# Mutating a minibinder against an ABM domain-containing protein

The surface covered by the binder lay mainly along two helical stretches of its target, an ABM domain-containing protein. One stretch presented a pair of arginines, followed by serine, glycine, glutamine and isoleucine residues. The other mixed a phenylalanine and a leucine with small and charged side chains.

Target sequence: MYMVIRKYTRVRSVADAARRAKSGIGQILRQSPGFRSYYVLDGGDGVGVAVMIFEDRESASAANAKVLEFVQASLHDLDLGDPEIIAGEILVNIERDASSGMRCP

Starting sequence of the 79-residue minibinder: SKNLSKQENVTLNIKGTQRFLEKHEMLDPEMDKKLDELLEEVEKAGDDDKALEEISDKFEDELEVHLMKLYAEMQAAAQ

Folding the sequences together gives this model.
């Protein structure tokens, strides 16, 4: 599995950016080949972080290109700037067992 | 910290998604009309935040259905 992290600073409203990501680029990514997970988090002090997880590097690279195009088409008014990008193969993946999680029965 | 209104945020999100779908040849006439109708609803809603939230939810639902249909069609065409 492959993770891409996009960190933005000086985001005017991380909440507004997250709302748009959920109903726009988030849905596009969800339907993309190799999609696993997408998160947008508030880092505080105008810091927003998007995390994408895909099955492989090729799928993650294609998804990263879609995000860039979507930002240009939909998010240019938020003036997000160029993100700091950290990407790599996931070497350790430990998940809660879905059948034994806090969600029951 | 210049905040856009909720109406402006919803409008830009719908319009930006419409342009993205068009650029990637993922927009058909049915979906294009649905998005235009949602934009008309946003304009009529003005500053009614409850109405704008309902329109945003409807937009998310319509987009999900459309993208699921496109994915299924692309899978079938690959046969």

All structures and effects on binding described here were computed, and none was measured. Each step mutated the incumbent, meaning the best design up to that point, so every mutation refers to a binder residue.

## 1. L63S and L67T

The calculation disfavored L63S with L67T, both in the binder's third helix, and the starting design remained the incumbent. Neither design could be placed reliably on the target, so contacts offered no explanation. Exchanging two leucines for small polar residues may have removed useful hydrophobic surface or weakened the helix.

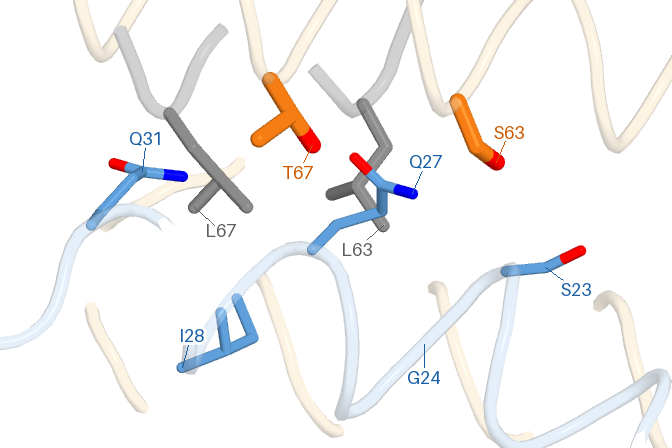
L63S and L67T near target S23, G24, Q27, I28 and Q31, with old side chains in gray, new ones in orange and target residues in blue. In every panel, a dashed line is a polar contact in that particular model; the text follows the consensus of the predictions, so the two can differ.

## 2. M68L

M68L, also in the third helix, made no appreciable difference to the prediction and was not kept. The binding geometry stayed uncertain. Methionine and leucine are similar in size and hydrophobicity, which would fit a neutral exchange.

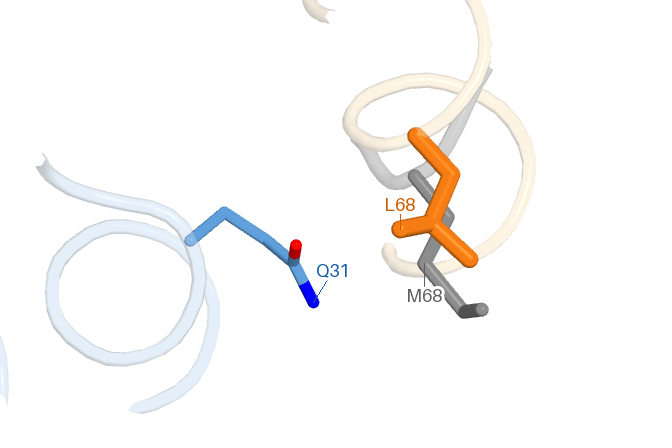
M68L shown with target Q31.

## 3. K23R, H24R, M68K and Y71Q

Combining K23R and H24R in the first helix with M68K and Y71Q in the third was expected to hurt, and the set was discarded. It added positive charge and removed aromatic and hydrophobic side chains. Without a dependable model of either complex, the loss could not be traced to any mutation or contact.

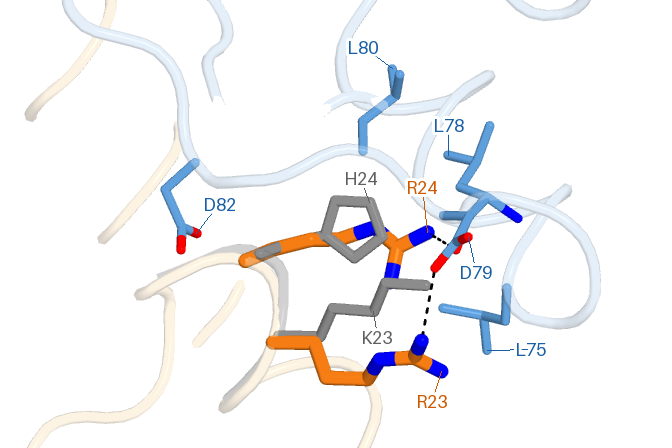
K23R and H24R near target L75, L78, D79, L80 and D82, with the old binder superimposed on the new pose.

## 4. F20K

F20K, in the first helix, was disfavored and left the incumbent unchanged. Placement on the target was again unresolved. A flexible, charged lysine is a poor substitute for an aromatic ring, so lost nonpolar packing was a reasonable guess at the cause.

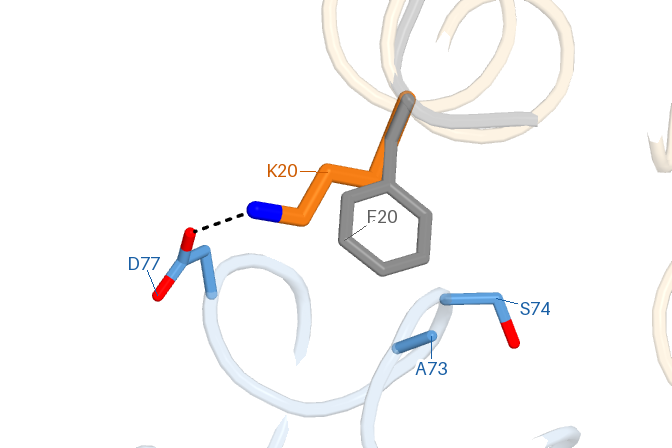
F20K near target A73, S74 and D77, with the old binder overlaid on the new pose.

## 5. L63A

On its own, L63A was expected to hurt, and it was dropped. No trustworthy contacts were available for either residue. Alanine suits helices well, however, so the result suggested that the bulk of leucine mattered at binder position 63, a reading that also fitted step 1.

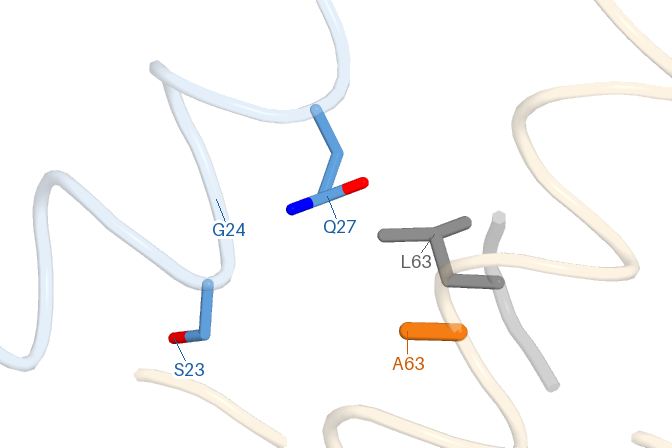
L63A beside target S23, G24 and Q27.

## 6. N9G and L12I

The calculation favored N9G with L12I, and this first-helix pair was carried forward. The binder now took up a well-defined position on the target. Its I12 rested against target S74 and D77, while its G9 only grazed target R20.

Glycine may have made room for the long arginine, and the branched isoleucine may have fitted the neighboring helix better. The two effects could not be separated, and there were no reliable earlier contacts for comparison.

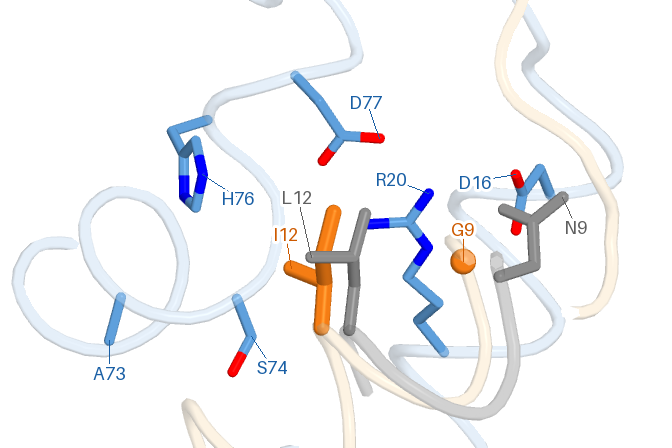
N9G and L12I with target D16, R20, A73, S74, H76 and D77.

## 7. N13Q

N13Q, in the first helix, was expected to help and entered the incumbent. Binder N13 had lain against target R20, hydrogen bonding to its backbone, to target S23 and, through a backbone interaction, to target S74. Q13 retained only the packing against R20.

The binder also shifted. Its T17 gained a hydrogen bond to target S74, and its H24 and E60 met target K66 and R20, respectively. Binder I12 lost contact with target S74, binder F59 left target S23, and binder E60 gave up a salt bridge to target K22. The longer amide probably acted through this rearrangement, since its own contacts did not explain the gain.

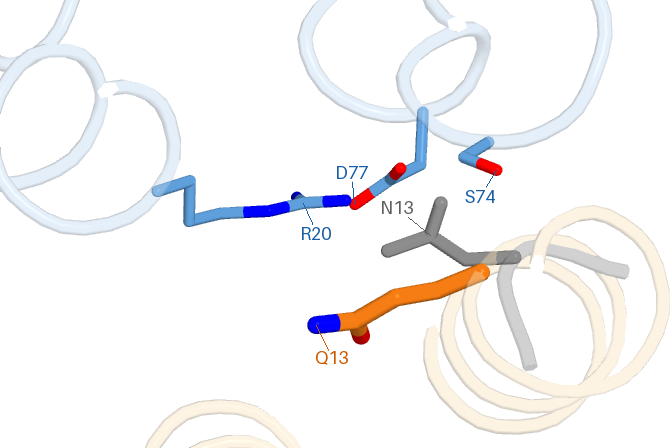
N13Q near target R20, S74 and D77, with the old binder superimposed on the new pose.

## 8. E64I

The third-helix mutation E64I was disfavored and set aside. Isoleucine preserved the glutamate's contacts with target S23 and Q27 but could not replace its salt bridge to target K22. The bridge between binder D61 and target R19 disappeared as well. In this pose, the likely cost was losing charge pairs with nothing gained in return.

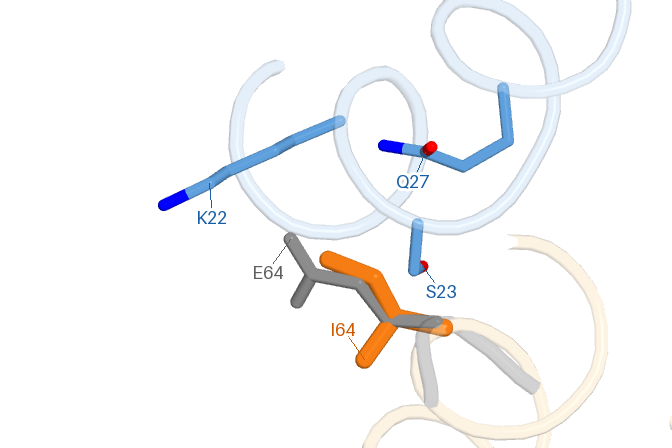
E64I beside target K22, S23 and Q27.

## 9. E53N, E60G, E64G and Y71K

Together, E53N, E60G, E64G and Y71K in the third helix were favored by the calculation, giving a new incumbent. Binder E53 had made no stable contact, whereas N53 lay against target R19 and hydrogen bonded to it. Binder E60 had formed a salt bridge with target R20 and a hydrogen bond with S23, and binder E64 had paired with target K22. The glycines merely brushed target Q27 and, for G60, S23. Binder K71 kept the tyrosine's contact with target Q31 but not with R30.

The pose moved again. Binder K6 formed a salt bridge with target D16, and binder G9 and Q13 gained hydrogen bonds to target R20. Binder T17 and H24 lost their respective links to target S74 and K66. Removing large side chains may have let the helices settle differently, offsetting a loss of salt bridges like that in step 8, but no single mutation could be credited.

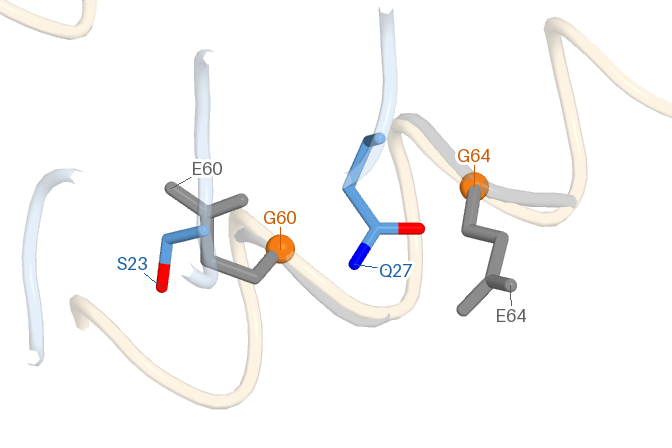
E60G and E64G near target S23 and Q27, with the old binder overlaid on the new pose.

## 10. F20Q

F20Q was expected to hurt, so phenylalanine stayed. Binder F20 had nestled among target I28, K66, E69 and F70, spanning both helical stretches. Glutamine reached only target F70 and A73, and binder H24 lost its packing against target E69. The ring appeared to cover nonpolar surface that a polar side chain served poorly, consistent with F20K in step 4.

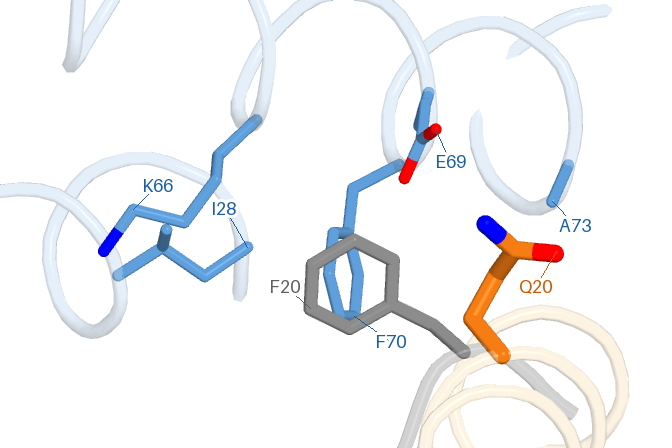
F20Q among target I28, K66, E69, F70 and A73.

## 11. S56I

The calculation strongly favored S56I, in the third helix, and the variant became the incumbent. Like serine, isoleucine contacted target R19 and made a backbone hydrogen bond with target S23, but it also reached target R20. Elsewhere, binder Q13 gained contact with target L75.

Arginine has a hydrocarbon stem beneath its charged tip, and a hydrophobic side chain can lie along it. Fuller packing against the two arginines plausibly contributed to the large predicted gain.

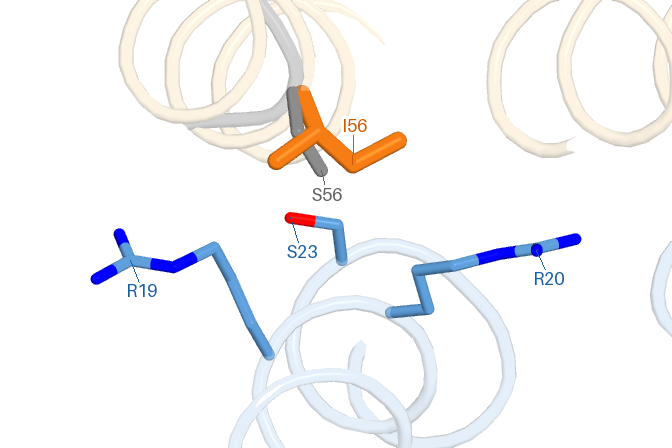
S56I beside target R19, R20 and S23.

## 12. H24E

H24E, in the first helix, was expected to hurt severely and was rejected. Binder H24 had both leaned on target E69 and hydrogen bonded to it. With glutamate there, the binder no longer had a reliable placement. The probable cause was that a hydrogen-bond partner for E69 had been replaced by a repelling negative charge.

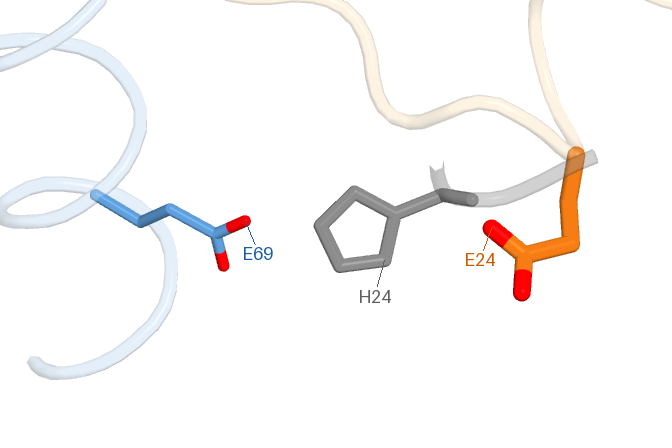
H24E beside target E69, with the variant superimposed on the earlier design's pose.

## 13. V10Q

V10Q was expected neither to help nor to hurt, and the incumbent kept its valine. Both residues only skimmed target R20 from the first helix, suggesting a peripheral position. The salt bridge from binder K6 to target D16 and the contact of binder I56 with target R20 were lost. Neither therefore seemed essential, which cautioned against attributing the gain in step 11 to the R20 contact alone.

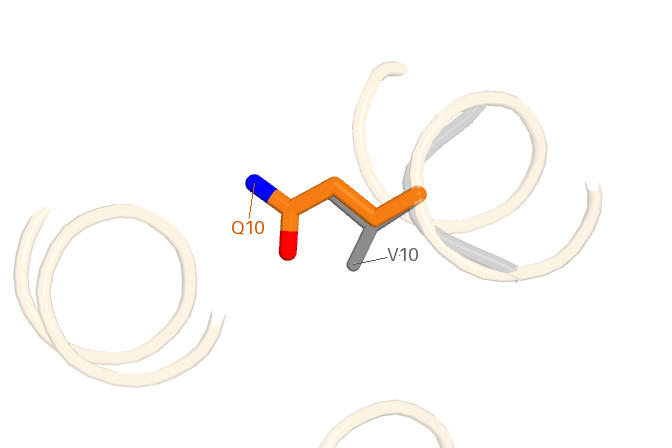
V10Q, with no target residue near enough to be drawn.

## 14. H24E and M68K

Pairing H24E with M68K was strongly disfavored, and neither was retained. In the incumbent, H24 bonded to target E69, while M68 made only glancing contact with target Q31. The variant could not be positioned with confidence. H24E alone had been enough for such a loss in step 12, and the added lysine did not rescue it.

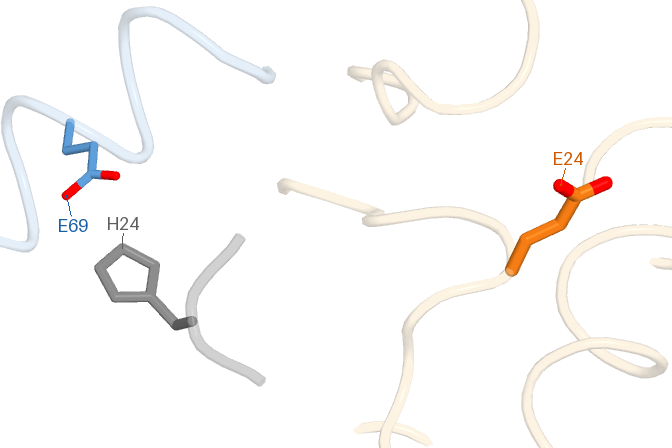
H24E from the double mutant beside target E69, overlaid on the earlier design's pose.

## 15. Q13E

The calculation heavily disfavored Q13E, leaving the incumbent in place. Binder Q13 had contacted target R20 and L75 and hydrogen bonded to both the side chain and the backbone of R20. The glutamate variant had no dependable binding geometry.

An acid might seem a natural partner for arginine, but charged glutamate lacks the amide group with which glutamine can donate a hydrogen bond to a backbone carbonyl. Losing that donor, and perhaps burying a charge beside a leucine, could explain the result.

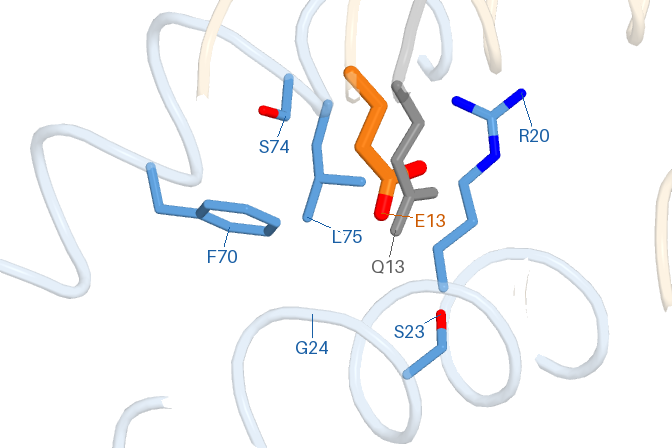
Q13E among target R20, S23, G24, F70, S74 and L75.

## 16. G9E, Q13Y, D57Y and G60H

The combination of G9E, Q13Y, D57Y and G60H was expected to hurt greatly and was not adopted. Binder G9 and Q13 had hydrogen bonded with target R20, binder D57 had formed a salt bridge with target R19, and binder G60 had lightly touched target S23 and Q27. The variant's placement was too uncertain to assign contacts. Crowding at the former glycines and loss of polar partners were both plausible causes, but they could not be told apart.

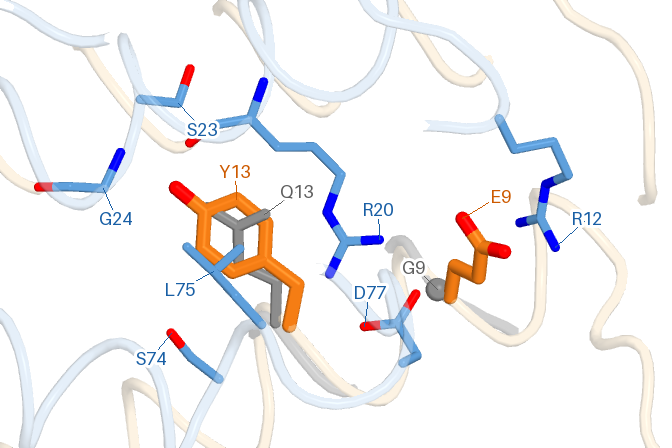
G9E and Q13Y near target R12, R20, S23, G24, S74, L75 and D77, with the variant superimposed on the earlier design's pose.

## The resulting design and what the target wants

The best design overall was the incumbent from step 11, carrying N9G, L12I, N13Q, E53N, S56I, E60G, E64G and Y71K. The calculation favored it by a wide margin over the start, and its interface was predicted with confidence.

Final sequence: SKNLSKQEGVTIQIKGTQRFLEKHEMLDPEMDKKLDELLEEVEKAGDDDKALNEIIDKFGDELGVHLMKLKAEMQAAAQ

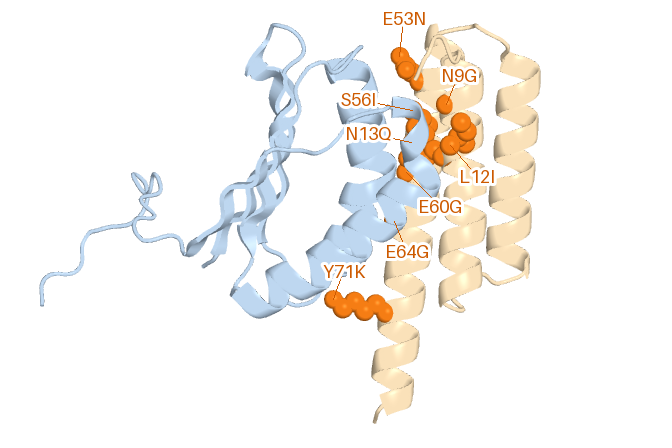
The whole final complex, with the target in pale blue, the binder in pale orange and side chains that differ from the start as orange spheres.

The predictions favored a binder that engaged target R19 and R20 from two helices. This involved a glutamine at binder position 13 for hydrogen bonding and a hydrophobic isoleucine at 56, both supported by single mutations. An amide at 53 and an acid at 57 also met target R19, and glycines at 9, 60 and 64 may have allowed a close approach, although these choices were never isolated.

Across the rest of the site, the predictions favored an aromatic ring at binder position 20 against target I28 and F70, and a histidine at 24 facing target E69, which also paired with binder K23. Nonpolar side chains completed the modelled interface, with binder I12 against target S74 and D77, and binder L63 and L67 along target Q27. Binder positions 10 and 68 each tolerated a substitution.

The calculations argued most strongly against acids at binder positions 13 and 24, where hydrogen-bond donors appeared to be needed. They also argued against making F20 polar, shrinking L63, or giving up salt bridges without compensating contacts.